An aspartate on a loop places a negative charge beside a patch of aromatic and aliphatic side chains. This is the site considered here, on an MbcA/ParS/Xre antitoxin family protein from Pseudomonadota, and the binder is a nanobody. Every structure and binding outcome described below is computed rather than measured.

Target sequence: MNKGHLANDSVRLVGKARLVGQVQQMVAESGDQEGFDAAAWVEQWLESPLPALGGRKPATFMDTTDGQALVATLLARMQTGAYS

Starting nanobody: QVQLVESGGGSVQAGGSLRLSCAASGYTKSLNLMGWFRQAPGKEREGVAALRKYSGNTYYADSVKGRFTVSLDNAKNTVYLQMNSLKPEDTALYYCAAGHLSFGRYLEPNKYDYWGQGTQVTVSA

Modelled complex:
């Protein structure tokens, strides 16, 4: 059994779920949450090449905890405008 | 990448109407905020109208409420600004803008990640 592969899949799944939770919290705090599908939005955003990442997709950073922290920080900064 | 291209600007007499278009292309599926801004000579850039895609909610500057309408054609990835009852003070360079996921104060430029080149609107007395 390839336990290393399963552990890596778990890291990616946990990281993605954490991002969905982060987005859900941001939207709920805004009061503008009706009709918003956080999981669906995260799926699309992870595949979107971003200028802040040199044209790379956030999804490419999700295999490591350091990469996930970078992505979470980027997401948090979008609300404040410090991102740009 | 995302590209925004405005069109529909021009010259019109006071009381007239114009419809601006902004075609969005590229990786647009995570964009949830579309906005229109304007800048007149000697003035700061100001927010005019905004639309949140997932809810369809719209937001307007007080100076244009009741005269301007923002709308979206999802199939064409195109946002519109219908401008009626135009006044000389509406004369400006109009910009389309888009953002991924931003909240509050939707008429502030720092909520937007991508910008078009602008289209000129001139309203004669």
């Amino acid at each position: 059994m390839n336990k290393g592969h399963l552990a890596n899949d778990s890291v990616r799944l946990v990281g993605k779920a954490r991002l969905v939770g982060q987005v859900q919290q941001m939207v709920a705090e805004s009061g503008d949450q009706e009709g918003f599908d956080a999981a669906a939005w995260v799926e699309q955003w992870l595949e979107s090449p971003l200028p802040a990442l040199g044209g790379r997709k956030p999804a490419t950073f999700m295999d490591t905890t350091d990469g996930q922290a970078l992505v979470a920080t980027l997401l948090a900064r979008m609300q404040t405008g410090a991102y740009s | 990448q995302v590209q925004l291209v405005e069109s529909g600007g021009g010259s019109v007499q006071a009381g007239g109407s114009l419809r601006l278009s902004c075609a969005a292309s590229g990786y647009t599926k995570s964009l949830n905020l579309m906005g229109w801004f304007r800048q007149a000579p000697g003035k700061e850039r100001e927010g005019v109208a905004a639309l949140r895609k997932y809810s369809g909610n719209t937001y307007y500057a007080d100076s244009v409420k009741g005269r301007f309408t923002v709308s979206l054609d999802n199939a064409k990835n195109t946002v519109y600004l219908q401008m009626n009852s135009l006044k000389p003070e509406d004369t400006a360079l109009y910009y389309c803008a888009a953002g991924h996921l931003s909240f509050g104060r939707y008429l502030e430029p720092n909520k937007y990640d991508y910008w078009g080149q602008g289209t000129q609107v001139t309203v004669s007395a």

Numbering is sequential along each chain and follows no antibody scheme. In the starting model, the binder's CDR1 lies against target residues from Trp41 to Pro49, CDR2 meets the aspartate, Asp32, and CDR3 covers the hydrophobic patch. Each mutant is made from, and compared with, the best design so far, called the incumbent.

## Mutant 1: G99A, K111R

Applied to the starting design, G99A and K111R are predicted to be about neutral for binding. Binder position 99 makes no lasting contact as glycine or alanine. At 111, a hydrogen bond to the target backbone moves from Gln79 to Ala82, plausibly an even trade. The edits are not kept.

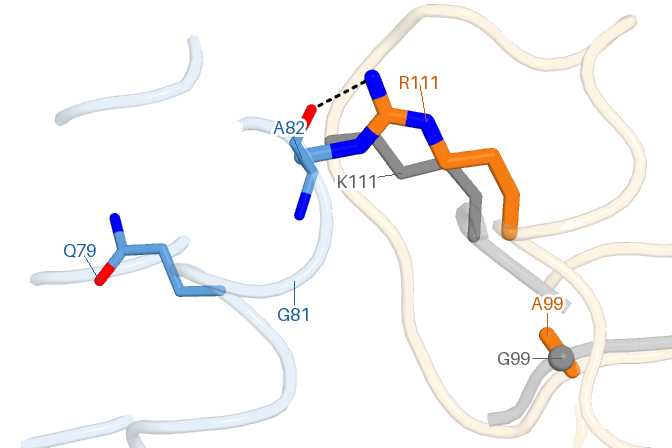
K111R and G99A with target Gln79, Gly81 and Ala82, showing old side chains in gray, new ones in orange and target residues in blue. Here and below, any dashes link polar atoms that lie close in one sampled model; the description keeps to bonds found in a majority of the models.

## Mutant 2: S30R, Y106V

The predicted verdict on S30R with Y106V is greatly reduced binding. Binder Ser30 normally nestles against target Trp41, Gln44 and Trp45 and hydrogen-bonds to Ser48, while binder Tyr106 bonds to target Asp32. The mutant cannot be placed reliably, but arginine may be too large for the niche, and valine has no hydroxyl to offer.

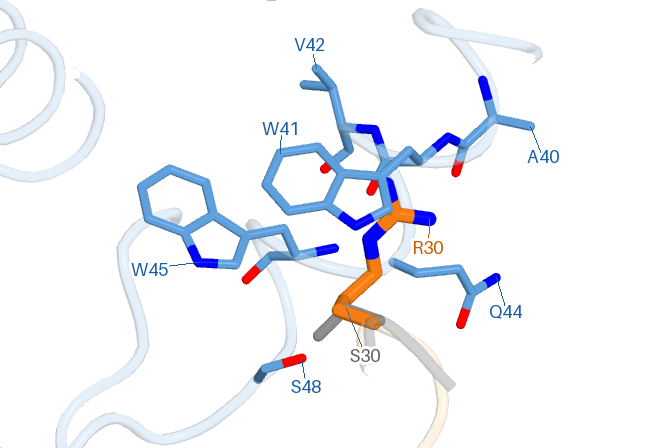
S30R laid onto the incumbent's pose, near target Trp41, Gln44, Trp45 and Ser48.

## Mutant 3: R52H, S102Y, D113W

Carrying R52H, S102Y and D113W, the binder is predicted to be severely impaired relative to the incumbent. The edits replace the arginine that forms a salt bridge with target Asp32 and add large rings near target Met78 and Tyr83. No dependable pose emerges, so lost charge and crowding both remain possible causes.

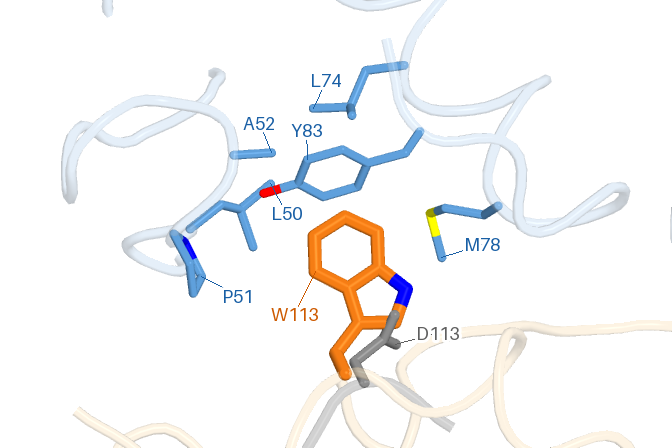
D113W with target Pro51, Met78 and Tyr83.

## Mutant 4: Y54F, S102T, Y106L

Predicted binding after Y54F, S102T and Y106L is far worse than the incumbent's. Both binder tyrosines hydrogen-bond to target Asp32, whereas Ser102 only grazes target Met78. Removing their hydroxyls may leave the carboxylate short of partners, although the new contacts are too uncertain to read.

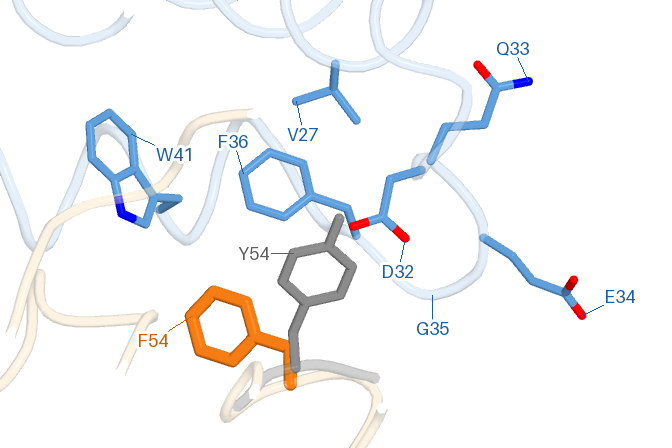
Y54F laid onto the incumbent's pose, near target Asp32 and Phe36.

## Mutant 5: S30L, R52K

Applied to the incumbent, S30L and R52K strongly disfavor modelled binding. No trustworthy pose results. Leucine cannot reproduce the serine's side-chain bond to target Ser48, and lysine, though still positive, may meet target Asp32 less well than arginine's broad guanidinium group does.

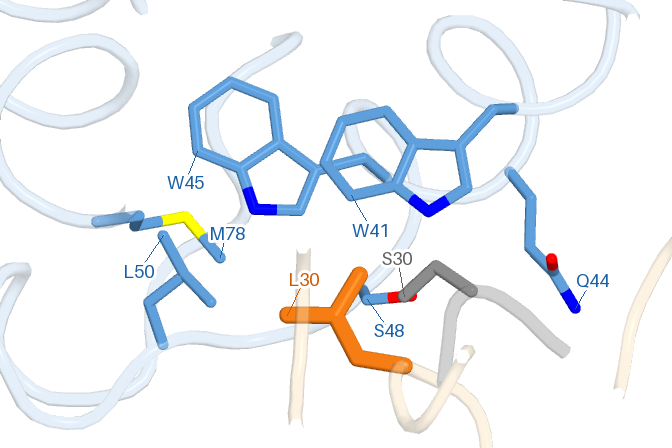
S30L with target Trp41, Gln44, Trp45 and Ser48.

## Mutant 6: G99A, F103L, K111R

The computed verdict on G99A, F103L and K111R is improved binding. In CDR3, Phe103 rests on target Val27, Ser30 and Gln79; Leu103 keeps these neighbors and also reaches Met26 and Met78. Binder Arg111 only brushes the target, and Ala99 has no stable contact.

Because G99A and K111R together are neutral in mutant 1, the gain points to F103L. A branched side chain probably fits between these helical residues better than a flat ring. All three edits pass into the new incumbent.

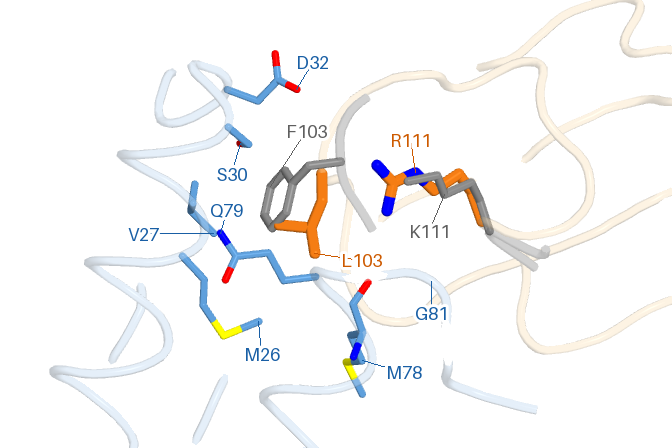
F103L and K111R with target Met26, Val27, Ser30, Met78 and Gln79.

## Mutant 7: Y54D, L103H

Carrying Y54D and L103H, the binder is impaired in predicted binding. Its Asp54 still lies against target Gly35 and Phe36, but brings a like charge near Asp32. Its His103 bonds to the backbone of target Gln79 while giving up leucine's packing against Met26, Val27, Ser30 and Met78. Either change could account for the loss.

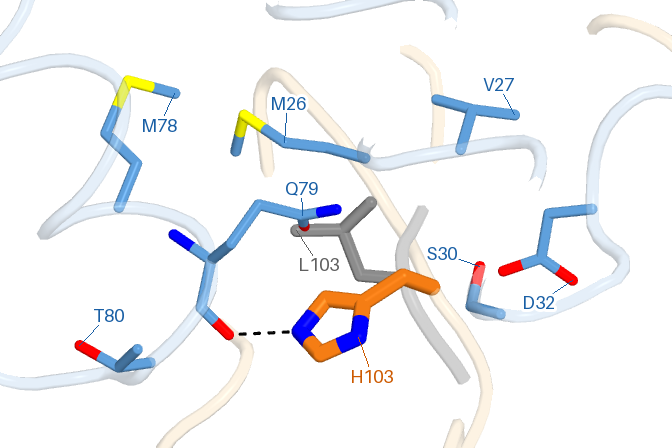
L103H with target Met26, Val27, Met78 and Gln79.

## Mutant 8: N32R, D113S

Computed binding after N32R and D113S falls far below the incumbent's. Beforehand, binder Asn32 just skims target Phe36, and binder Asp113 leans on target Tyr83. These modest contacts do not explain so large a loss, and the mutant has no reliable pose to inspect.

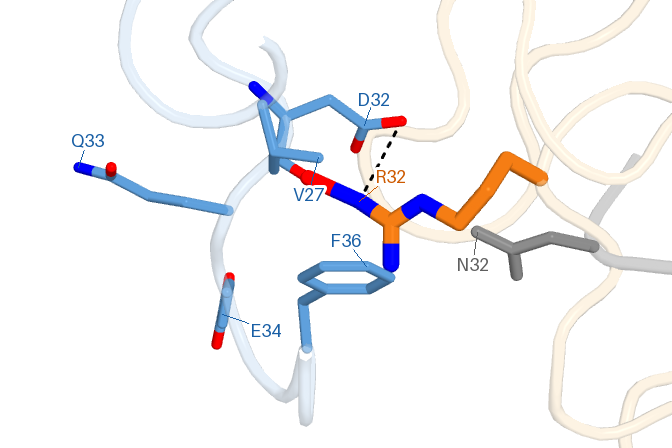
Binder edit N32R with target Val27, Asp32 and Phe36.

## Mutant 9: H100N, Y114I

Applied to the incumbent, H100N and Y114I are expected to disfavor binding heavily. Binder His100 sits against target Trp45 and Leu50, and binder Tyr114 against target Pro51. The mutant's placement is uncertain, but losing both rings plausibly uncovers this nonpolar stretch.

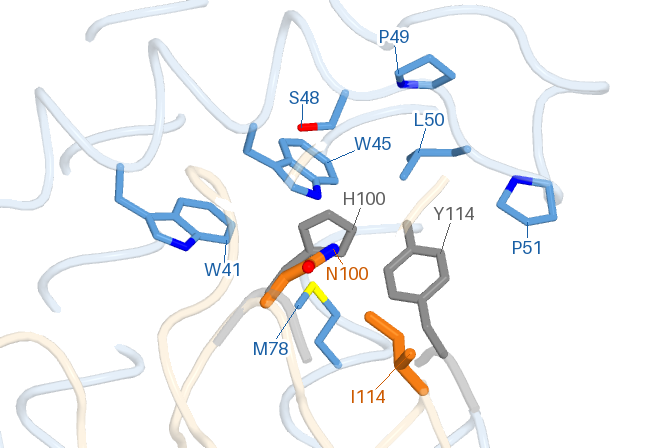
H100N and Y114I with target Trp45, Leu50 and Pro51.

## Mutant 10: K29E, R52N, R111K

The verdict on K29E, R52N and R111K is sharply reduced predicted binding. In the incumbent, Lys29 touches target Gln44, Arg52 bonds to the target backbone at Asp32 and Glu34, and Arg111 makes only glancing contact. The mutant yields no convincing pose. Reduced positive charge or asparagine's shorter reach toward the acidic loop may contribute.

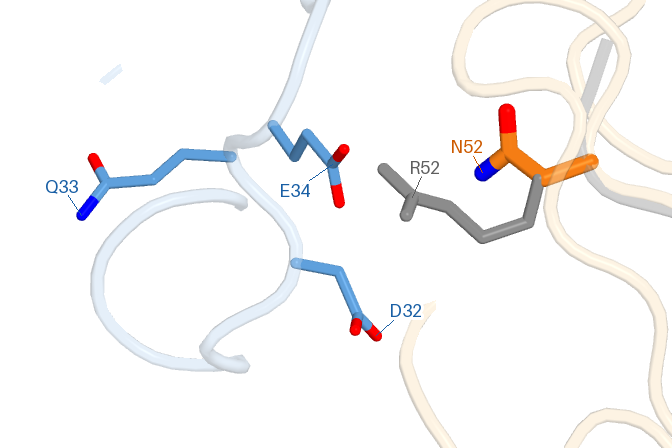
R52N laid onto the incumbent's pose, near target Asp32, Gln33 and Glu34.

## Mutant 11: S55N, N110E

Carrying S55N and N110E, the binder improves on the incumbent in predicted binding. In CDR2, Ser55 scarcely reaches target Glu34, whereas Asn55 hydrogen-bonds to target Asp32, as binder Asn57 now does too. Binder Leu103 also gains backbone-to-backbone bonds with target Met78 and Thr80.

An amide donor suits a carboxylate, and position 110 has no lasting contact before or after. S55N is thus the likelier cause, though it is not tested alone. Both edits join the incumbent.

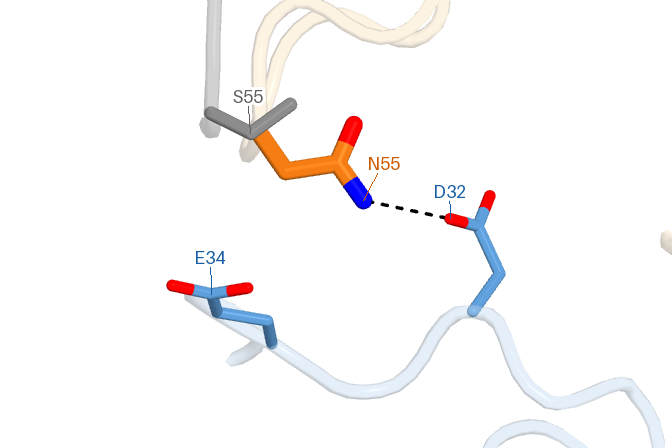
S55N with target Asp32 and Glu34.

## Mutant 12: S30R, N55H

Modelled binding after S30R and N55H is much worse than the incumbent's. The edits replace the binder's hydrogen-bond partners for target Ser48 and Asp32, and the pose becomes unreliable. As in mutants 2 and 5, bulk at binder position 30 is suspect, but another edit always accompanies it.

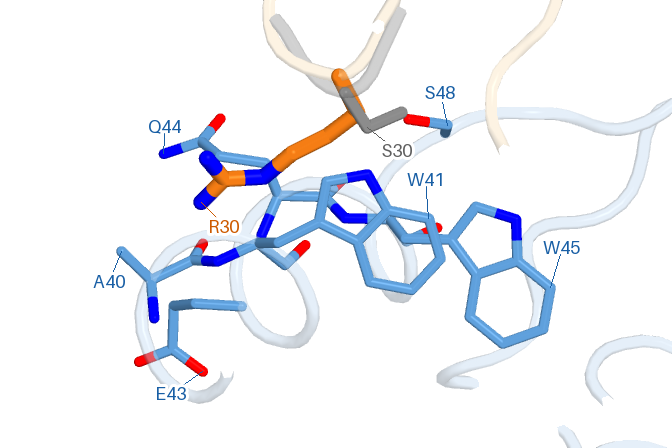
S30R laid onto the incumbent's pose, beside target Trp41, Gln44, Trp45 and Ser48.

## Mutant 13: R52H, Y54H, Y114E

Applied to the incumbent, R52H, Y54H and Y114E strongly disfavor predicted binding. Binder His52 touches target Asp32 without a salt bridge, and His54 keeps its packing but loses the bond to that aspartate's backbone. Binder Glu114 abandons target Pro51. The interface appears to weaken in separate regions at once.

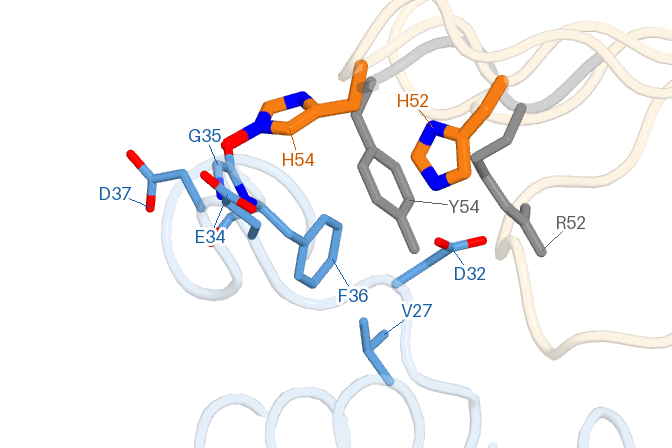
Y54H and R52H with target Asp32, Gly35 and Phe36.

## Mutant 14: Y27F, S102W

The modelled verdict on Y27F with S102W is greatly reduced binding. Binder Phe27 retains contact with target Ser48 and Pro49 and adds Glu47. Binder Trp102 reaches target Val27 and Asp32, but the bonds from binder Asn57 to Asp32 and from binder Leu103 to target Met78 disappear. The indole may gain its contacts by displacing its neighbors.

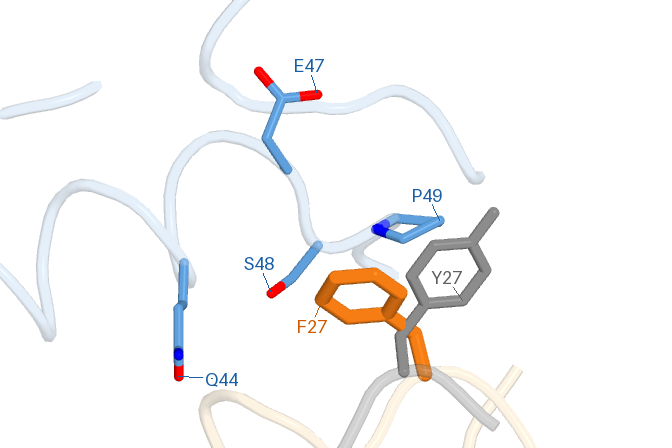
Y27F with target Glu47, Ser48 and Pro49.

## Mutant 15: N57S, L101F, R105H

Carrying N57S, L101F and R105H, the binder is computed to be severely impaired. Its positions 57 and 105 lose their hydrogen bonds to target Asp32 and Thr80, respectively. Binder Phe101 stays on target Phe36 and Trp41 but trades Met78 for Met26 and Val27, and binder Leu103 loses its backbone pairing. The larger ring may shift CDR3, although the lost side-chain bonds could matter as much.

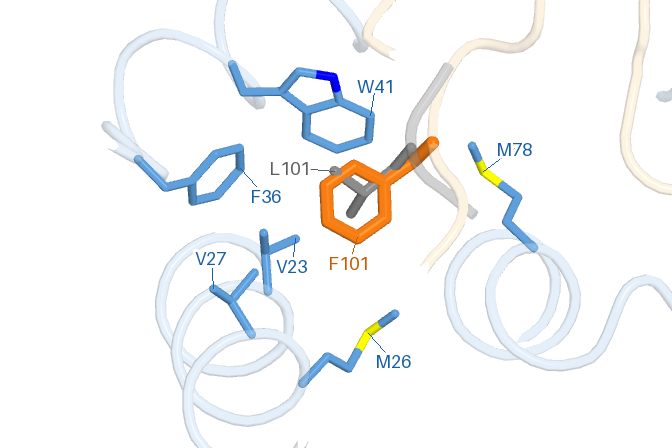
L101F with target Met26, Val27, Phe36, Trp41 and Met78.

## Mutant 16: K29D, S102L

Predicted binding after K29D and S102L is worse than the incumbent's. Binder Asp29 still touches target Gln44, while Leu102 finds no stable partner. The cost may be indirect, since binder Asn55 loses its bond to target Asp32 and binder Leu103 its bond to target Thr80.

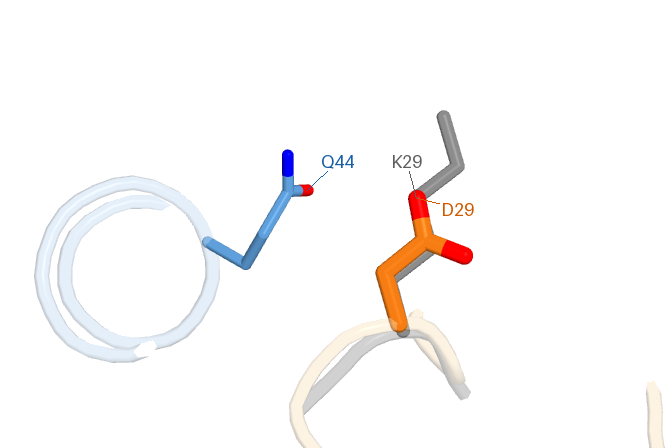
K29D with target Gln44.

## Mutant 17: K29G, M34L, S102L

Applied to the incumbent, K29G, M34L and S102L disfavor computed binding. Binder Gly29 nearly loses target Gln44, and binder position 34 stays off the interface. Leu102 here packs against target Val27, Phe36, Trp41 and Gln79, but binder Leu101 leaves Phe36 and His100 loses its backbone bond to Trp41. New contacts again seem to come at the expense of existing ones.

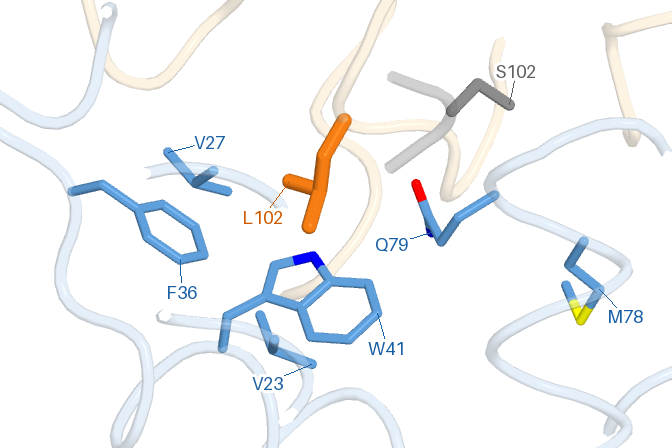
S102L with target Val27, Phe36, Trp41 and Gln79.

## What the target wants

The best design is mutant 11, carrying S55N, G99A, F103L, N110E and K111R. It is predicted to bind far better than the starting nanobody, and its interface is modelled with confidence.

Final sequence: QVQLVESGGGSVQAGGSLRLSCAASGYTKSLNLMGWFRQAPGKEREGVAALRKYNGNTYYADSVKGRFTVSLDNAKNTVYLQMNSLKPEDTALYYCAAAHLSLGRYLEPERYDYWGQGTQVTVSA

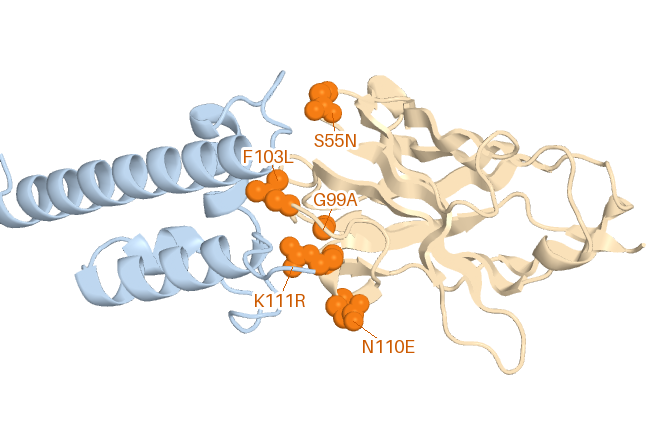
The final complex, with the target pale blue, the binder pale orange and side chains that differ from the start as orange spheres.

The predictions favor a binder that surrounds target Asp32 with a positive charge and hydrogen-bond donors, supplied by Arg52, Tyr54, Asn55, Asn57 and Tyr59. On the hydrophobic patch they favor leucine at binder position 103, the best-isolated preference, with its backbone paired to target Met78 and Thr80. The favored design also keeps an aliphatic Leu101 against target Phe36 and Trp41, rings at 100 and 114 against target Trp45, Leu50 and Pro51, and a small hydroxyl side chain at 30 for target Ser48.

The predictions disfavor mutants that enlarge binder positions 30 or 102, replace Arg52 or Lys29, or strip donors from around target Asp32. These edits always occur alongside others, so each caution is an inference from a recurring pattern.